The target is a MarR family transcriptional regulator from Pseudanabaena.

Target sequence: MDTSPTANSSLSSSIGSSIGSSIASSRISHHICANRILDVVPAVMRCIHAEVRQQKSTCLTIPQLRSLDFLKTNAGVSLAELADYLGISSASASTMIERLVQKELVTRTVDPNLKRQVILNLTASGEEHLQQVLQETSDRLADKLEQITLEQILQLINGLGELHQIFMGCGVDPRVVSPIRRISSR

Starting nanobody, numbered sequentially: EVQLQASGGGLVQAGGSLRLSCAASGSTIGIFEMAWYRQSPGKERELVAKSVWTRITYADSVKGRFTISNDAAKNTVDLQMNSLKPEDTAVYYCNAKQGGFFTGGGTSKEVWGQGTQVTVSS

Computed backbone of the complex, before any changes:
């Protein structure tokens, strides 16, 4: 019983003796896709970071932009939470945040009811700054995508949607705040 | 900040049609899901339709009658409601989920629009 699968050989309807054999065949396609992800995603990220650095090399660094971005989705973040997210010491996070406060991109307050924790929030100016960087980056990526056809773009969008669905939340820093922990971001 | 403005509700006879529109404004980069929910008096708010990029999901009660569509140039998501029934009467809410650019979906926040009343008379 042979189905002549397509060149992809992605499916097996073999009735033979072993379900394990069908599972093994299916895994070849999964490993091919995984290797493509390992090859491509780091290159895409490298290009994104390079574009961001070129447009804002004297204004904001990547860690500063990551901080604004984290605060955009997590209101009322403590300095310790931000430091954990960035993978840096609290002292380094404090120094970086001081500069962002001086630029009026972040507010820093002390909540006496929360053990005098330093509470960080994104300002309207900080959000506007972040939005501008992201828009310019998006524009540069769109320029590169002019190299392919509309049909290829639509296929790419669909494939990215599959990746998003599979990997959303995966590889999250243990200290990256889940939506539940940030419900109080009133 | 993202703000969602819902519009297009109203009164319609059973069997009629309405089109709801939700416009997102402000800092919209990172929105990965837009959805319509509805709530009848005394009931819990329920999902009607959602769009996660190009993936669309409908509640069973509206399949074949409602269509969700996006216009990325206008940052809008529309809900075309056909063959309306009295049980579709509710306040309809637009909802969006926005992730961080650098978090890869590890964090996100939900944004709700104001509701718009849809009333279907028999």
């Amino acid at each position: 019983m042979d189905t002549s699968p397509t060149a992809n050989s992605s499916l097996s309807s073999s009735i033979g003796s072993s379900i394990g054999s069908s599972i093994a065949s299916s895994r070849i396609s999964h490993h091919i896709c995984a290797n493509r992800i390992l090859d491509v995603v780091p290159a895409v990220m490298r290009c994104i970071h390079a574009e961001v650095r070129q447009q804002k090399s004297t204004c904001l660094t990547i860690p500063q932009l990551r901080s604004l971005d984290f605060l955009k989705t997590n209101a009322g973040v403590s300095l310790a939470e931000l430091a954990d997210y960035l993978g840096i010491s609290s002292a380094s996070a404090s120094t970086m945040i001081e500069r962002l406060v001086q630029k009026e991109l972040v507010t820093r307050t002390v909540d006496p009811n929360l053990k005098r924790q330093v509470i960080l929030n994104l300002t309207a100016s900080g959000e506007e700054h972040l939005q501008q960087v992201l828009q310019e980056t998006s524009d540069r990526l769109a320029d590169k995508l002019e190299q392919i056809t509309l049909e290829q773009i639509l296929q790419l969008i669909n494939g990215l949607g599959e990746l998003h669905q599979i990997f959303m939340g995966c590889g999250v820093d243990p200290r990256v705040v889940s939506p539940i922990r940030r419900i109080s971001s009133r | 900040e993202v703000q969602l403005q819902a519009s297009g509700g109203g009164l319609v006879q059973a069997g009629g049609s309405l089109r709801l529109s939700c416009a997102a404004s402000g800092s919209t980069i990172g929105i990965f899901e837009m959805a319509w929910y509805r709530q009848s008096p005394g009931k819990e708010r329920e999902l009607v339709a959602k769009s996660v990029w190009t993936r669309i999901t409908y509640a069973d009660s509206v399949k074949g009658r409602f269509t969700i569509s996006n216009d990325a140039a206008k940052n809008t998501v529309d809900l075309q409601m056909n063959s309306l029934k009295p049980e579709d009467t509710a306040v309809y809410y637009c909802n969006a989920k926005q992730g961080g650019f650098f978090t890869g979906g590890g964090t996100s926040k939900e944004v709700w629009g104001q509701g718009t009343q849809v009333t279907v008379s028999s």

All structures and effects on binding here are computational predictions, not measurements.

## Candidate 1

What does F32Y, which adds a hydroxyl to a ring in the binder's CDR1, do?

Result: It is predicted to be neutral. Phe32 rests against target His164 and Met168, while Tyr32 keeps only His164, at no apparent cost. The starting design remains the running best.

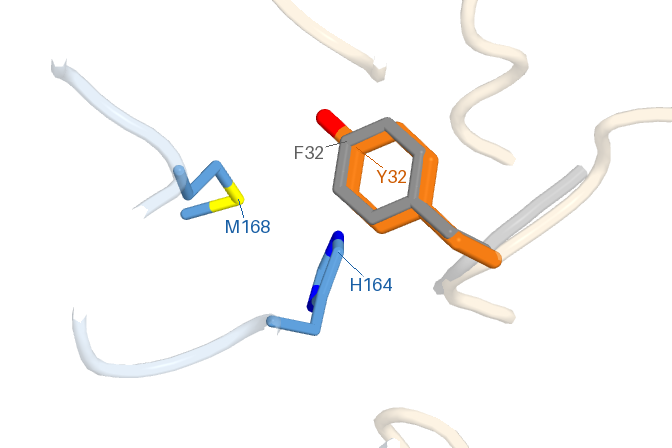
F32Y near target His164 and Met168, with the old side chain gray, the new one orange and target residues blue. Each close-up shows one of several predicted models, with close polar atoms joined by dashes; the text follows the consensus of the predictions, so the two can differ.

## Candidate 2

How does R55K + G105Y, spanning CDR2 and CDR3, fare?

Result: Computed binding goes down. Arg55 forms a salt bridge with target Glu162 and a hydrogen bond to Gln165, while Gly105 grazes target Met168. The mutant cannot be placed reliably, so either the shorter lysine or the bulky tyrosine could be responsible.

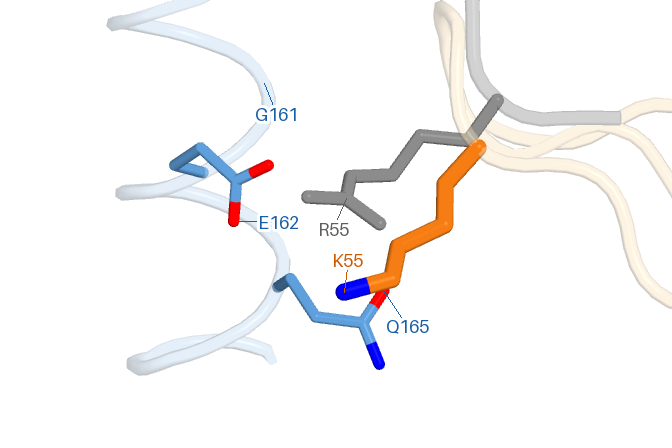
R55K with target Gly161, Glu162 and Gln165.

## Candidate 3

What follows from making CDR2 more hydrophobic with T54I?

Result: Computed binding is about unchanged, and the mutation is not kept. Thr54 only brushes target Ile157 and Asn158, and Ile54 brushes Asn158, suggesting a position too peripheral to matter much.

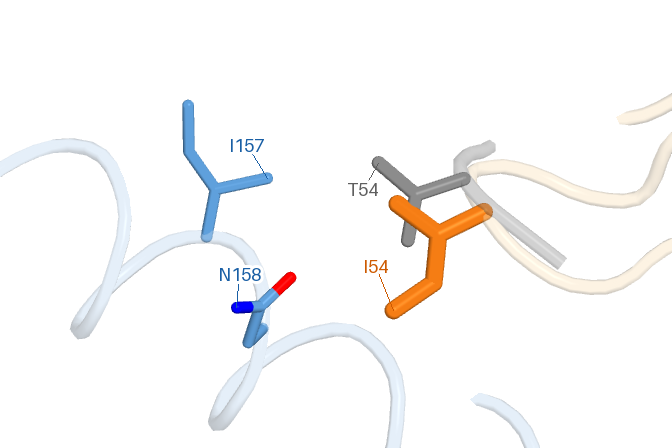
T54I with target Ile157 and Asn158.

## Candidate 4

What happens when I29G + G105W removes a CDR1 side chain and adds one in CDR3?

Result: The pair is predicted to weaken binding. Glycine gives up the side chain that Ile29 lays against target Gln131, Leu134 and Gln135, while tryptophan adds bulk where Gly105 skims target Met168. Either could hurt, but the new arrangement is too uncertain to tell.

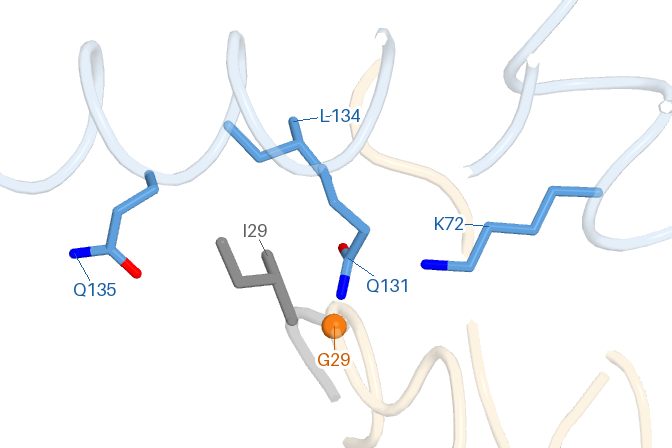
I29G with target Lys72, Gln131, Leu134 and Gln135.

## Candidate 5

What about replacing CDR3 glycines through G100L + G105S?

Result: This candidate comes out behind in the prediction. Gly100 lightly touches target Asp69 and Thr73, as Gly105 does target Met168. The loop may need glycine's small size or flexibility at one of these positions, though no dependable structure shows this.

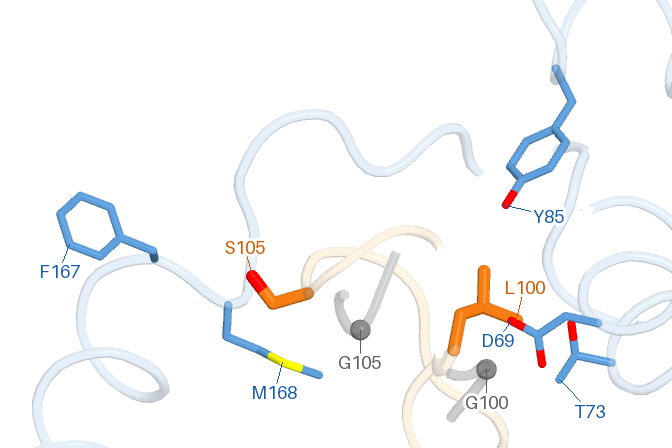
G100L + G105S with target Asp69, Thr73, Tyr85, Phe167 and Met168.

## Candidate 6

How does the binder respond to W53Y + T107P, in CDR2 and CDR3?

Result: The pair is predicted to be deleterious. Trp53 lies on a target helix at Leu160, Gly161 and His164, and Thr107 hydrogen-bonds to target Thr73 and touches Val176. Proline lacks a hydroxyl and restricts the backbone, but the mutant's placement is unclear and neither mutation can be singled out.

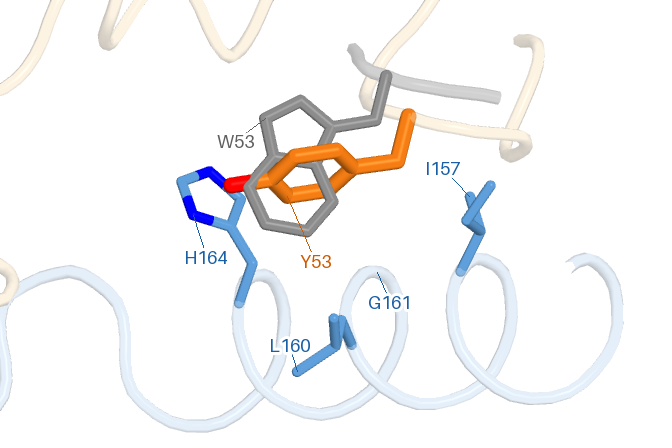
W53Y with target Ile157, Leu160, Gly161 and His164.

## Candidate 7

What comes of exchanging small polar side chains in CDR1 and CDR3 with S27R + T103I?

Result: Computed binding goes down. Ser27 hydrogen-bonds to target Glu127 and leans on Gln131, while Thr103 meets target Tyr85. A larger residue may fit poorly at either site, although the mutant has no trustworthy bound structure.

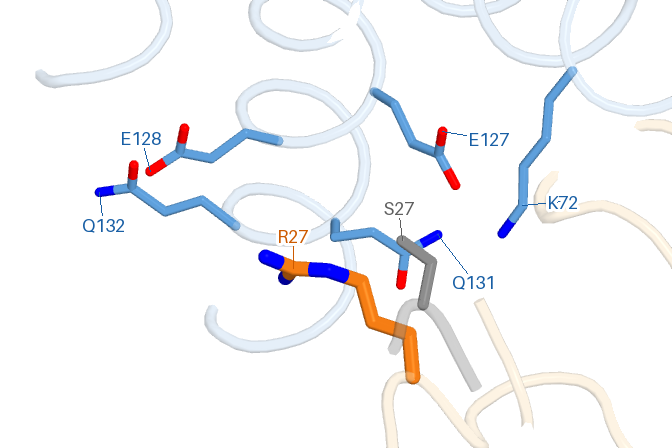
S27R with target Lys72, Glu127, Glu128, Gln131 and Gln132.

## Candidate 8

Where does T28I + W53Y, in CDR1 and CDR2, land?

Result: It is predicted to be neutral, so the starting design stays the running best. Ile28 loses Thr28's faint touch on target Gln131. Tyr53 still covers target Gly161 and His164, though not Leu160. This tolerance of tyrosine makes T107P the likelier problem in candidate 6.

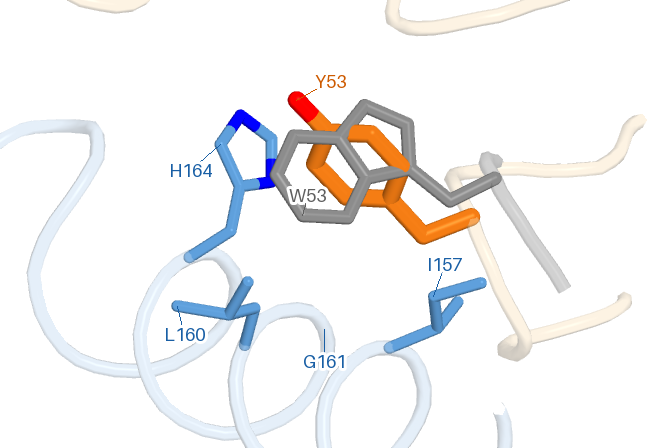
W53Y beside target Ile157, Leu160, Gly161 and His164.

## Candidate 9

What is the effect of I29W + K109R, enlarging residues in CDR1 and CDR3?

Result: The pair is predicted to strengthen binding and becomes the running best. Trp29 retains isoleucine's contact with target Leu134, reaches Ser138, and makes backbone hydrogen bonds to target Lys72 and Gln131.

Like Lys109, Arg109 hydrogen-bonds to the backbone of target Lys72. Its packing moves from target Thr73 to Lys72, bringing positive charges close, but it gains a salt bridge with target Glu127. Either mutation could supply the benefit.

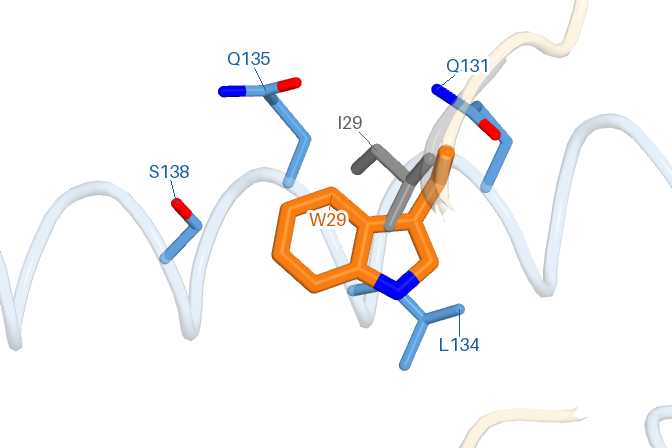
I29W with target Gln131, Leu134, Gln135 and Ser138.

## Candidate 10

What does F102W + G105S do within CDR3?

Result: Computed binding goes up, and both mutations are carried forward. Trp102 preserves Phe102's contacts with target Leu65, Arg66 and Asp69, extends to Ile62, and hydrogen-bonds to target His49, which a phenyl ring cannot do. Ser105 hydrogen-bonds to target His164 and touches Met168, where glycine in the running best has no lasting contact.

Nearby, binder Phe101 gains target Met45, and binder Thr103 gains target Phe70 and a backbone hydrogen bond to Asp69. The loop seems better seated, but the credit cannot be divided.

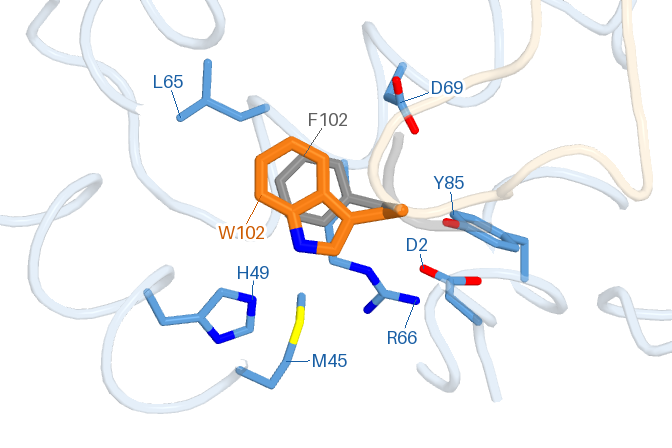
F102W with target Met45, His49, Leu65, Arg66 and Asp69.

## Candidate 11

How does G106H, further along CDR3, compare?

Result: It comes out level in the prediction and is not kept. Gly106 skims target Met168, whereas His106 rests on Asp173 in a target loop, a contact that apparently adds little.

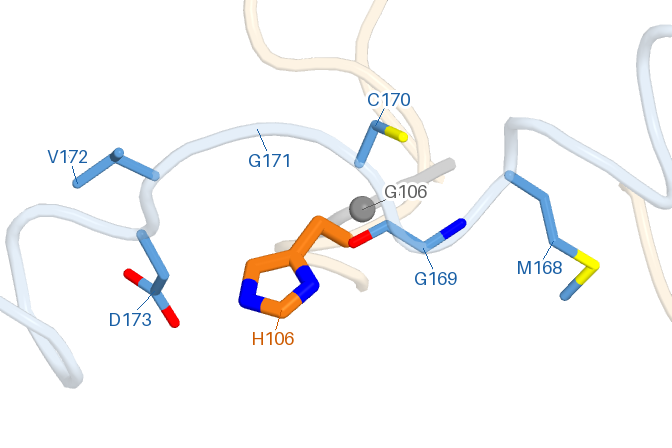
G106H with the target stretch from Met168 to Asp173.

## Candidate 12

What if F101L trades a CDR3 aromatic ring for a branched chain?

Result: It is predicted to be beneficial and joins the running best. Leu101 keeps the backbone hydrogen bond to target Asp69 and the contact with Leu134, but loses Phe101's contacts with target Met45 and Ile48. The contacts do not explain the gain.

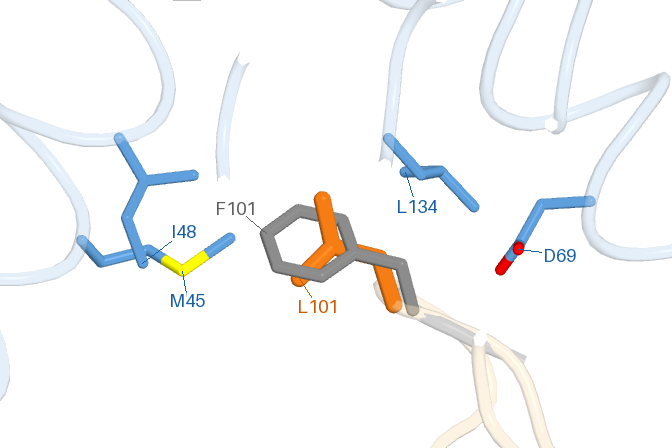
F101L with target Met45, Ile48, Asp69 and Leu134.

## Candidate 13

What if W29V makes a similar trade in CDR1?

Result: Computed binding goes down sharply, so Trp29 stays. Val29 touches target Leu134 and Gln135 but lacks the backbone hydrogen bonds to Lys72 and Gln131. Binder Ser27 also stops packing against target Glu127, and binder Thr28 loses its backbone bond to target Gln131. Tryptophan may therefore hold this stretch of CDR1 in place.

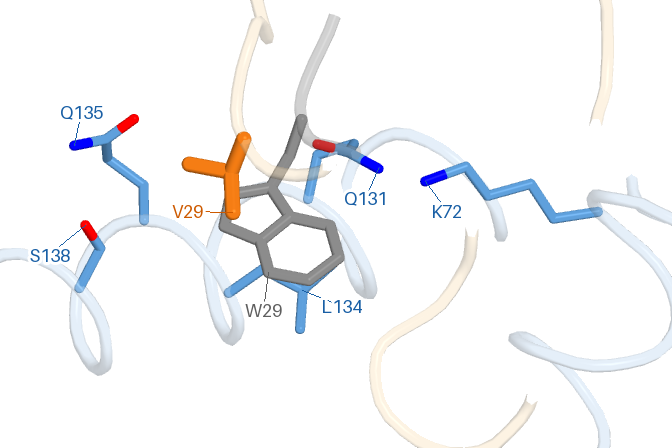
W29V with target Lys72, Gln131, Leu134, Gln135 and Ser138.

## Candidate 14

How does L101I, an isomer swap in CDR3, turn out?

Result: It is predicted to weaken binding, and Leu101 stays. Both residues touch target Leu134 and bond through their backbone to Asp69. Elsewhere, binder Arg109 stops packing against target Lys72, while binder Phe32 gains target His164. Branching nearer the backbone may shift the loop, but the local contacts offer no explanation.

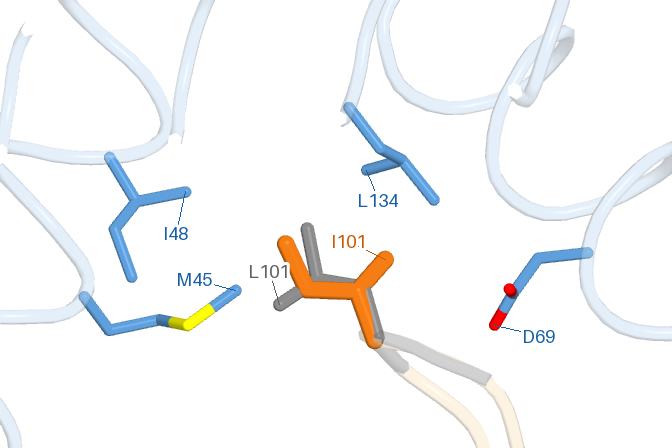
L101I with target Met45, Ile48, Asp69 and Leu134.

## Candidate 15

What happens when T28W + G99H adds rings to CDR1 and CDR3?

Result: This candidate comes out far behind in the prediction and is not kept. Backbone hydrogen bonds from Thr28 to target Gln131 and from Gly99 to target Lys72 give way to glancing contacts. Binder Ser105 also loses its bond to target His164, and binder Arg109 its packing against Lys72. One or both rings may displace the loops.

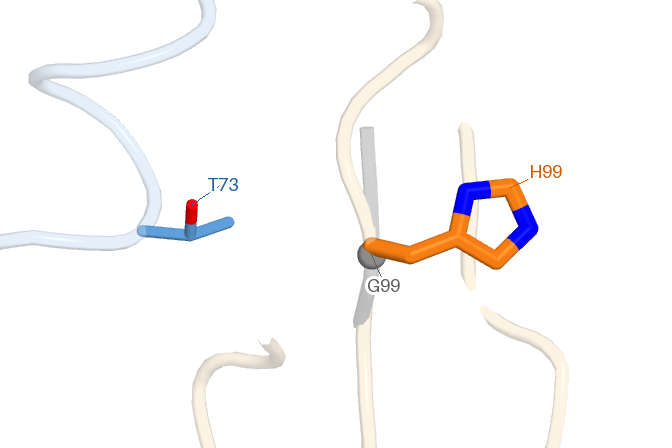
G99H with target Thr73.

## The overall best

Which design leads?

Candidate 12, carrying I29W + F101L + F102W + G105S + K109R, comes out far ahead of the starting design in the prediction, with a confidently modelled interface.

Final sequence: EVQLQASGGGLVQAGGSLRLSCAASGSTWGIFEMAWYRQSPGKERELVAKSVWTRITYADSVKGRFTISNDAAKNTVDLQMNSLKPEDTAVYYCNAKQGGLWTGSGTSREVWGQGTQVTVSS

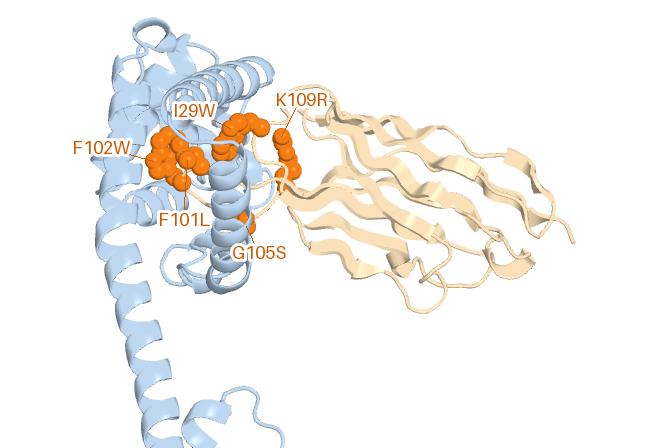
The final complex, with the target pale blue, the binder pale orange and side chains that differ from the start as orange spheres.

## What this target wants

What do the predictions favor in a binder?

In CDR1, they favor tryptophan at 29 against target Leu134, with the surrounding backbone bonded to target Lys72 and Gln131. In CDR3, they favor leucine over phenylalanine or isoleucine at 101, and backbone bonds from positions 101 to 103 to target Asp69.

Other preferences rest on paired mutations: a large hydrogen-bonding aromatic at 102 for target His49 and the helix around Leu65, a small polar residue at 105 for target His164, and arginine at 109 for target Glu127. Binder aromatics at 32 and 53 cover the target helix from Leu160 to Met168, and both positions appear to tolerate tyrosine.

The predictions argue against shrinking position 29. Less certainly, because these mutations never appear alone, they disfavor bulky replacements for binder Gly99, Gly100 and Gly105, and proline at 107.